Client: The target is a VOC family protein: MAFTLEQLDHIVLTVANIHATTDFYTEVLGMDIVTFSGRTALKFGDQKINLHQRGHEFEPKACRPTPGAADLCFITLTPMEEVVEYLNLLKVHIEEGPVERAGAVGKLMSVYIRDPDQNLIEISNYV

The starting design is a 65-residue minibinder: QLSRSQERQLRKLVRVLVNAREEGDEELFAAIRAFIKRRIERDGGAWREAVKRINPRAYEEFLAD

Structure prediction before any mutation:
């Protein structure tokens, strides 16, 4: 009677401005835009982030769809020193890090930035 | 071959490179130039051809060997 979850397939972010979000996630984070039936998503690895425009969310939706409410950690194989260099070249403020953190599988070396809605974005290597 | 996301990131870097020169931000200009040149050296012809395609004038002026 029990069931088992295998992975997180996607999340939804509600955003103030879809174009600001897609520009950031593609240019800074290297994600791909996918569009379907008038909807926009950001794809990376085997996951995606679906986007809802604040005030025009698709149903069903989160109870309190709020821009800036997310705190997300992404894993990259890009060495952290190259990540930091790229962020600095784009003048993306690094709020904290590099610092060690505990991840789901082991220790992380992480930096923290903000997206256009002030969601907290952690970018990490496993160490 | 560069992925679509890599090409978008490179387009952004080239735009910031040109803007930095135009605005006289020599420290930023030098940093971006060095970063792009290292990628061309490390990753070879695909990155070089992509920069040439994106902005041939900037390539010849700032990034050619």
């Amino acid at each position: 009677m029990a069931f088992t979850l295998e992975q997180l397939d996607h999340i939804v972010l509600t955003v103030a401005n879809i174009h600001a979000t897609t520009d950031f996630y593609t240019e800074v984070l290297g994600m791909d835009i996918v569009t379907f039936s008038g909807r926009t998503a950001l794809k990376f690895g085997d996951q995606k982030i679906n986007l809802h425009q604040r005030g025009h969310e698709f149903e069903p939706k989160a109870c309190r769809p709020t821009p800036g409410a997310a705190d997300l950690c992404f894993i990259t194989l890009t060495p952290m020193e190259e990540v930091v260099e790229y962020l600095n070249l784009l003048k993306v403020h690094i709020e904290e890090g590099p610092v060690e953190r505990a991840g789901a599988v082991g220790k992380l070396m992480s930096v923290y930035i903000r997206d256009p809605d002030q969601n907290l974005i952690e970018i990490s290597n496993y160490v | 071959q560069l992925s679509r996301s890599q090409e978008r990131q490179l387009r952004k870097l080239v735009r910031v490179l040109v803007n930095a020169r135009e605005e006289g931000d020599e420290e930023l200009f030098a940093a971006i130039r060095a970063f792009i040149k290292r990628r061309i050296e490390r990753d070879g012809g695909a990155w070089r051809e992509a920069v040439k395609r994106i902005n041939p004038r900037a390539y010849e002026e700032f990034l050619a060997d």

Where do they meet?

Consultant: The binder's first helix lies against the target's Thr26 to Ile33 stretch and reaches its Tyr86. The second covers target Leu89 and pairs arginines with target Glu82 and Glu85. All structures and outcomes here are predictions, so experiments might disagree.

Client: Consider leucine in place of Gln9, which hydrogen-bonds to target Glu27's backbone, and tryptophan in place of Ile32, which touches target Leu89. Does that raise, lower, or preserve binding?

Consultant: It lowers predicted binding sharply, and no reliable pose emerges. Leucine's side chain cannot make that hydrogen bond, and tryptophan may be too bulky.

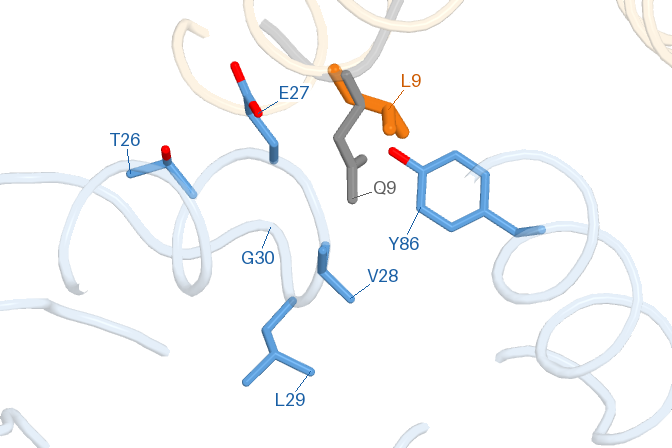
Leucine (orange) in place of Gln9 (gray), overlaid on the baseline pose near target Glu27 and Tyr86 (blue). In every panel, a dashed line is a polar contact in that particular model; the discussion ignores those that don't recur across predictions.

Client: Leu28 rests on target Leu89, which Ala31 grazes. Does isoleucine in place of Leu28, with leucine in place of Ala31, disrupt association?

Consultant: Yes, modelled association is badly disrupted, with no dependable placement. The altered branching or added bulk may spoil the fit around target Leu89.

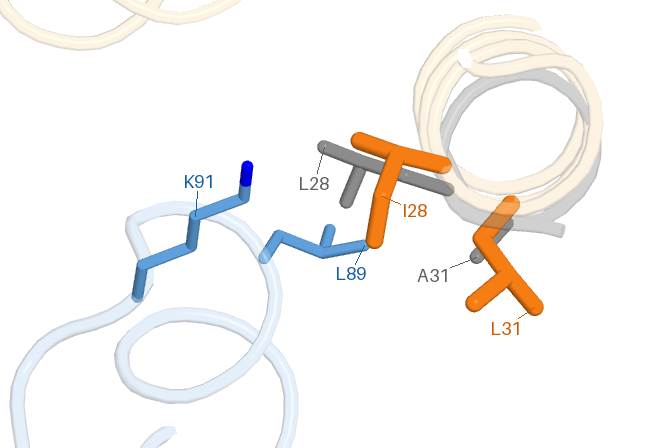
Isoleucine in place of Leu28 and leucine in place of Ala31, near target Leu89 and Lys91.

Client: Lys12 salt-bridges target Glu27 and touches target Leu90. With leucine in place of Lys12 and proline in place of Ile32, is binding tightened or loosened?

Consultant: Greatly loosened, by the look of the prediction, which settles on no pose. Leucine cannot form the bridge, and proline probably distorts the second helix.

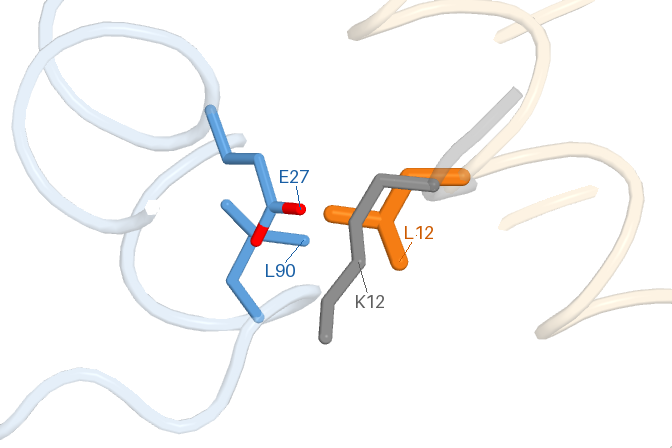
Leucine in place of Lys12, near target Glu27 and Leu90.

Client: Leu13 and Phe35 both contact target Tyr86 and Leu89. Consider phenylalanine in place of Leu13, arginine in place of Ile32 and methionine in place of Phe35. What happens to binding?

Consultant: Predicted binding falls steeply, leaving the contacts uncertain. Reshaping a hydrophobic cluster while adding a charge may be more than it tolerates.

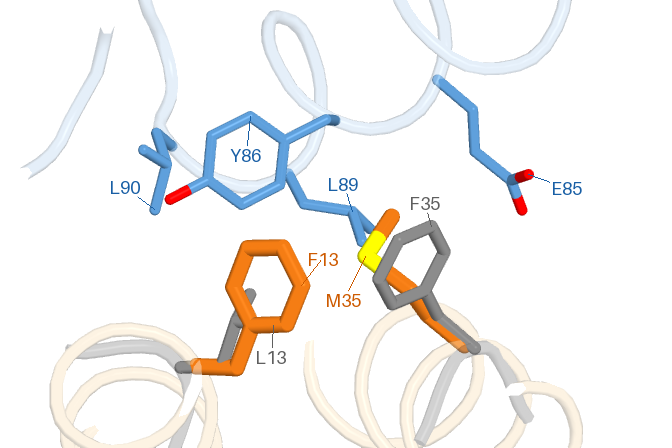
Phenylalanine in place of Leu13 and methionine in place of Phe35, overlaid on the baseline pose near target Tyr86 and Leu89.

Client: Gln9 and Phe35 both touch target Tyr86. Does valine in place of Gln9, with tyrosine in place of Phe35, disrupt association?

Consultant: Yes, severely in the model, which finds no convincing complex. Valine lacks glutamine's polar reach, and tyrosine's hydroxyl may be awkward to bury.

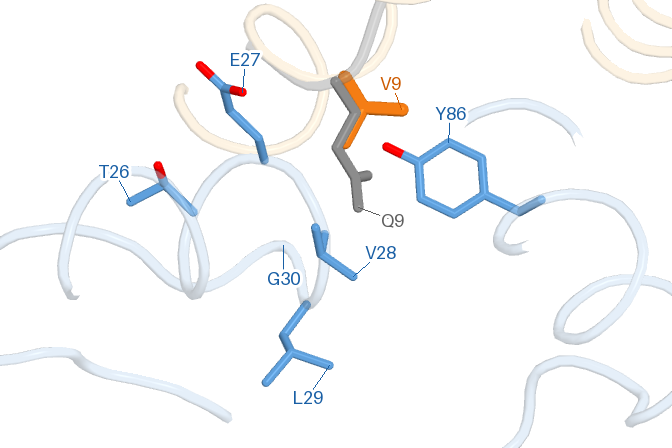
Valine in place of Gln9, near target Glu27 and Tyr86.

Client: Ser5 hydrogen-bonds to target Gly30's backbone. With glutamine in place of Ser5 and glutamate in place of the bridging Lys12, is binding tightened or loosened?

Consultant: Much loosened, the prediction suggests, with no trustworthy pose. The new glutamate may repel target Glu27, and glutamine may lack room.

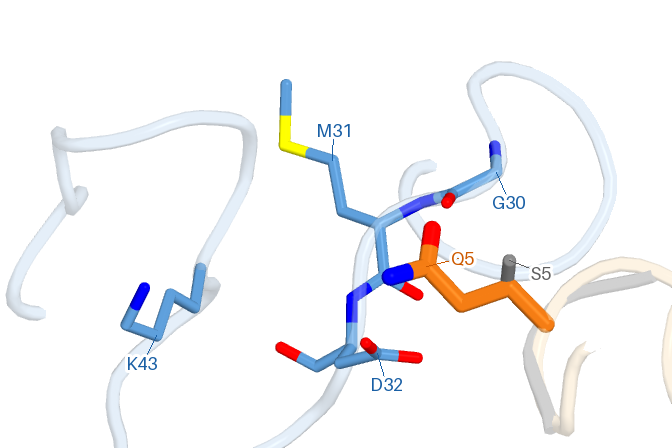
Glutamine in place of Ser5, overlaid on the baseline pose near target Gly30 and Asp32.

Client: Consider leucine in place of Arg15, which skims target Glu27, and alanine in place of Phe35. Does binding rise, fall, or hold?

Consultant: Computed binding falls a long way, and placement is unresolved. Removing the ring probably leaves a gap over target Tyr86 and Leu89, though either edit could contribute.

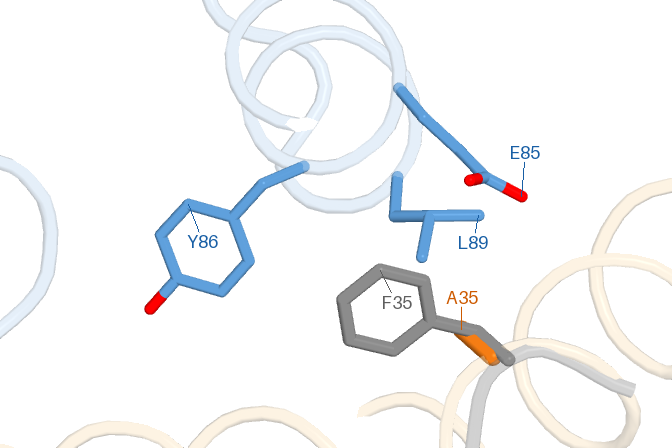
Alanine in place of Phe35, overlaid on the baseline pose near target Glu85, Tyr86 and Leu89.

Client: Does aspartate in place of Ser5, beside target Gly30, with isoleucine in place of Phe35, disrupt association?

Consultant: Yes, predicted association suffers heavily, without a credible pose. Aspartate may repel target Asp32, and isoleucine cannot reproduce a flat aromatic face.

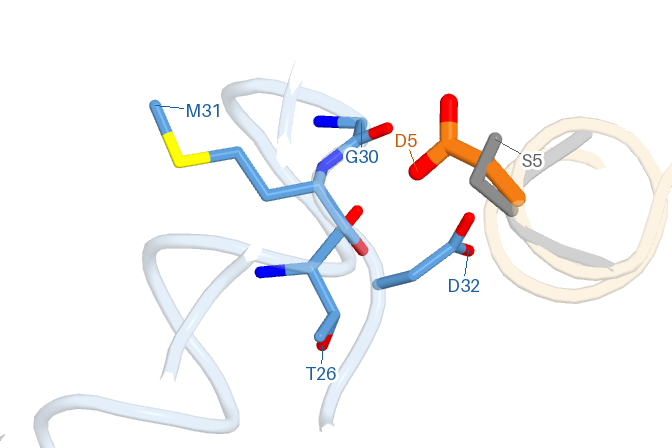
Aspartate in place of Ser5, overlaid on the baseline pose near target Gly30 and Asp32.

Client: Arg8 lies against target Thr26 and Ile33. With asparagine in place of Arg8 and tryptophan in place of Phe35, is binding tightened or loosened?

Consultant: Loosened, going by the model. Asn8 only brushes the target, and Trp35 keeps target Glu85 and Leu89 but loses Tyr86. That apparently outweighs new contacts from binder Arg4 to target Asp32 and binder Leu28 to target Lys91.

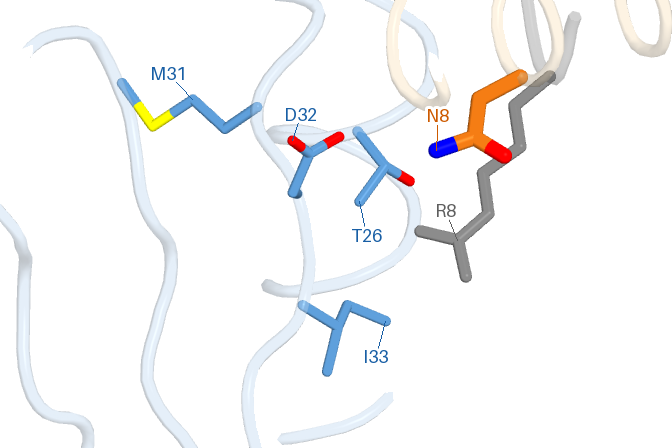
Asparagine in place of Arg8, near target Thr26 and Ile33.

Client: Arg4 grazes target Asp32, and Arg38 salt-bridges target Glu85. Consider leucine in place of Arg4, tryptophan in place of Ile32 and lysine in place of Arg38. How does binding respond?

Consultant: It is predicted to drop sharply, with no clear pose. Both mutants carrying Trp32 fare badly, suggesting crowding, but neither isolates it.

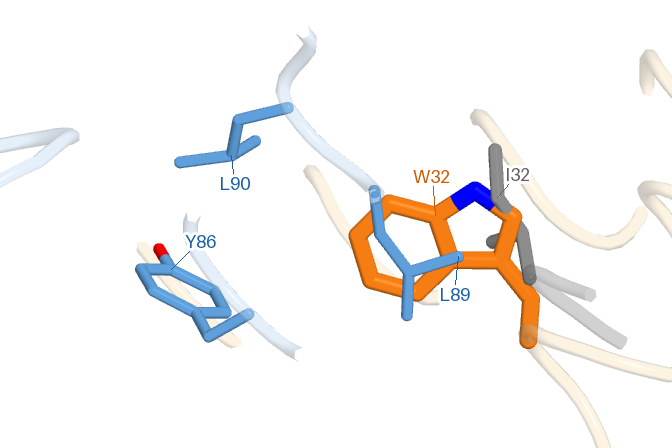
Tryptophan in place of Ile32, near target Tyr86, Leu89 and Leu90.

Client: The baseline is still the starting design. Does glycine in place of Ser5, by target Gly30, with lysine in place of Arg8, by target Thr26 and Ile33, disrupt association?

Consultant: No, predicted association is promoted, and this mutant becomes the baseline. Gly5's backbone hydrogen-bonds to target Asp32, while Lys8 keeps the target Thr26 contact. Smaller residues may let the helix sit closer.

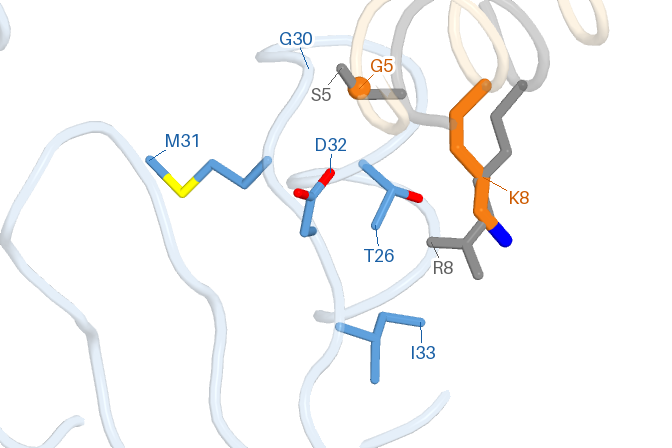
Glycine in place of Ser5 and lysine in place of Arg8, near target Thr26, Gly30 and Asp32.

Client: With leucine in place of that Gly5, and tyrosine in place of Arg42, which salt-bridges target Glu82, is binding tightened or loosened?

Consultant: Greatly loosened, as modelled. Leu5 touches target Gly30 and Met31 but loses the hydrogen bond, and Tyr42 finds no lasting partner. The new packing seemingly cannot repay two lost polar interactions.

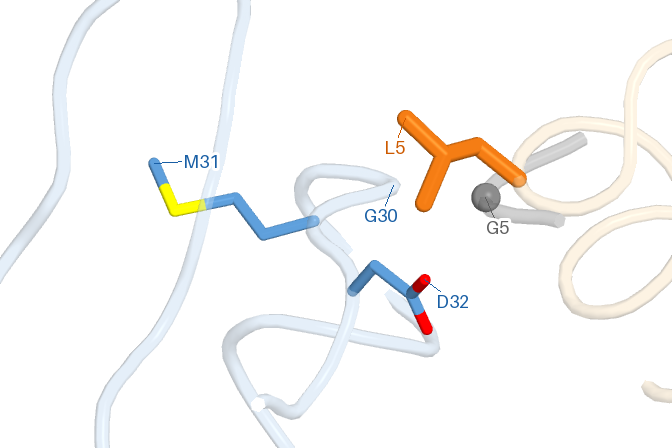
Leucine in place of Gly5, near target Gly30, Met31 and Asp32.

Client: Consider tyrosine in place of Leu28, on target Leu89, and lysine in place of Arg39, bridged to target Glu82. Does that raise, lower, or preserve binding?

Consultant: It raises predicted binding, so both edits join the baseline. Tyr28 lies against target Leu89 and Lys91 and hydrogen-bonds to that leucine's backbone. Lys39 keeps the bridge, while binder Ile32 loses its contact. Tyrosine's added interactions plausibly help, though the edits aren't separated.

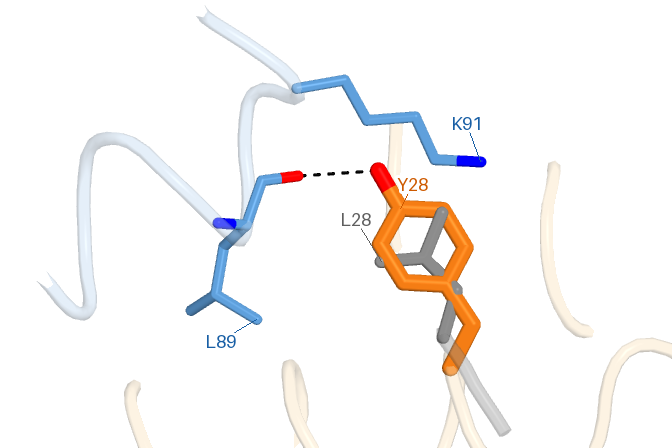
Tyrosine in place of Leu28, near target Leu89 and Lys91.

Client: Arg4 brushes target Asp32 and Ile33, while binder Glu26 has no consistent contact. Do alanine in place of Arg4, threonine in place of Glu26 and arginine in place of Tyr28 disrupt association?

Consultant: No, computed association is about the same, and the baseline stays. Arg28 keeps the backbone hydrogen bond and binder Ile32 regains target Leu89, perhaps offsetting arginine's positive charge beside target Lys91.

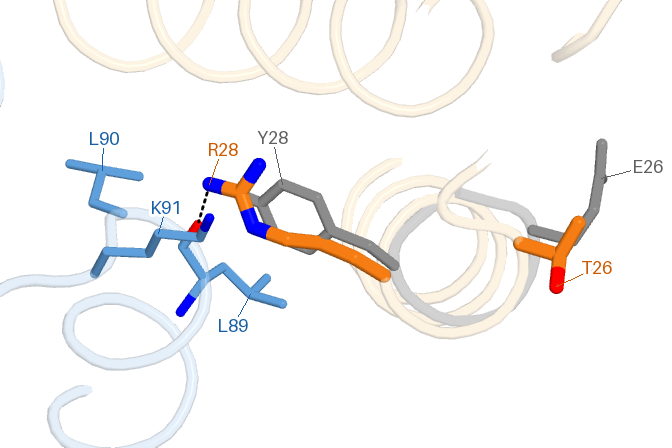
Arginine in place of Tyr28 and threonine in place of Glu26, with target Leu89 and Lys91.

Client: Val16 lightly touches target Leu89 and Leu90, and binder Asp65 has no stable partner. With glutamate in place of Arg4, isoleucine in place of Val16 and asparagine in place of Asp65, is binding tightened or loosened?

Consultant: Tightened, by the look of the prediction, and all three enter the baseline. The contacts don't explain it: Glu4 sits near the like-charged target Asp32, Ile16 remains marginal, and binder Lys12 loses its packing against target Glu27.

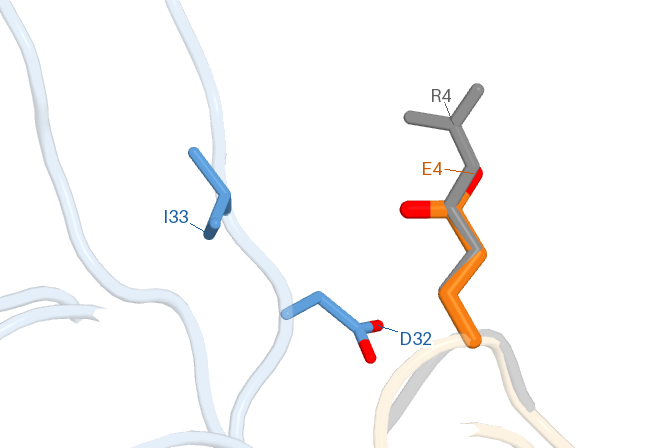
Glutamate in place of Arg4, near target Asp32 and Ile33.

Client: Consider lysine in place of that Glu4, and leucine in place of Phe35, which now contacts target Glu82, Glu85, Tyr86 and Leu89. Is binding raised, lowered, or preserved?

Consultant: Lowered drastically in the model, with no secure pose. Lysine should suit target Asp32, so suspicion falls on the lost ring, without proof.

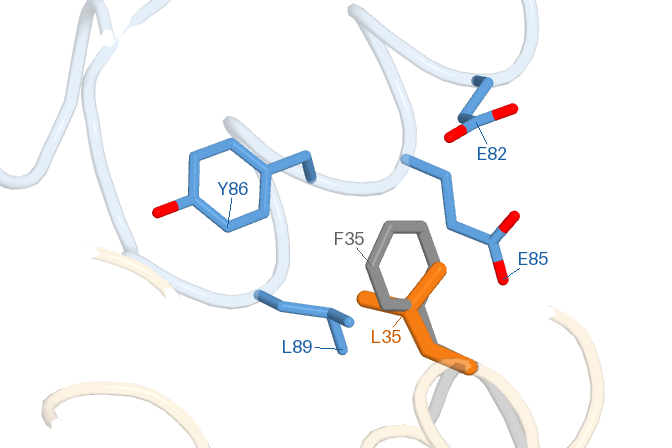
Leucine in place of Phe35, overlaid on the baseline pose near target Glu82, Glu85, Tyr86 and Leu89.

Client: Does glutamate in place of Tyr28, hydrogen-bonded to target Leu89, with tyrosine in place of Ala31, which skims that leucine, disrupt association?

Consultant: Yes, predicted association is strongly disrupted. Yet Glu28 bridges to target Lys91, binder Lys12 bridges to target Glu27, and binder Tyr31 and Ile32 touch target Leu89. The lost backbone hydrogen bond or bulk at position 31 may cost more than these contacts return.

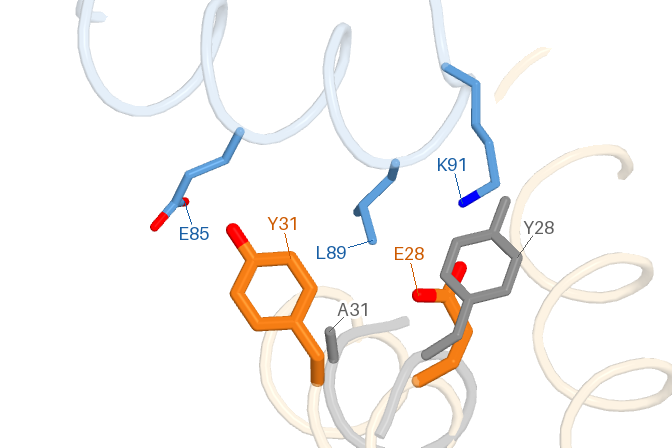
Glutamate in place of Tyr28 and tyrosine in place of Ala31, near target Glu85, Leu89 and Lys91.

Client: Which design comes out best?

Consultant: The one carrying Glu4, Gly5, Lys8, Ile16, Tyr28, Lys39 and Asn65, whose confidently predicted interface ranks far above the start: QLSEGQEKQLRKLVRILVNAREEGDEEYFAAIRAFIKRKIERDGGAWREAVKRINPRAYEEFLAN

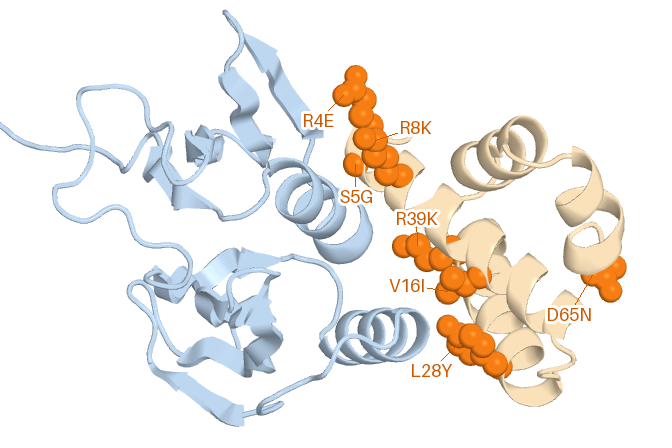
The final complex, with the target pale blue, the binder pale orange and side chains that differ from the start as orange spheres.

Client: What does this target want from a binder?

Consultant: The predictions favor a hydrophobic center, with binder Leu13 and Phe35 against target Tyr86, and Phe35 also covering target Leu89. Positive side chains at binder positions 38, 39 and 42 meet target Glu85 and Glu82. Hydrogen bonds involving backbone complete the site: tiny Gly5 to target Asp32, Gln9 to target Val28, and a long donor at position 28, tyrosine or arginine, to target Leu89.

They disfavor replacing Phe35, Gln9, Lys12 or Ile32, and enlarging positions 5 or 31. Every such mutant fares worse, though always alongside other edits, so each warning is an inference.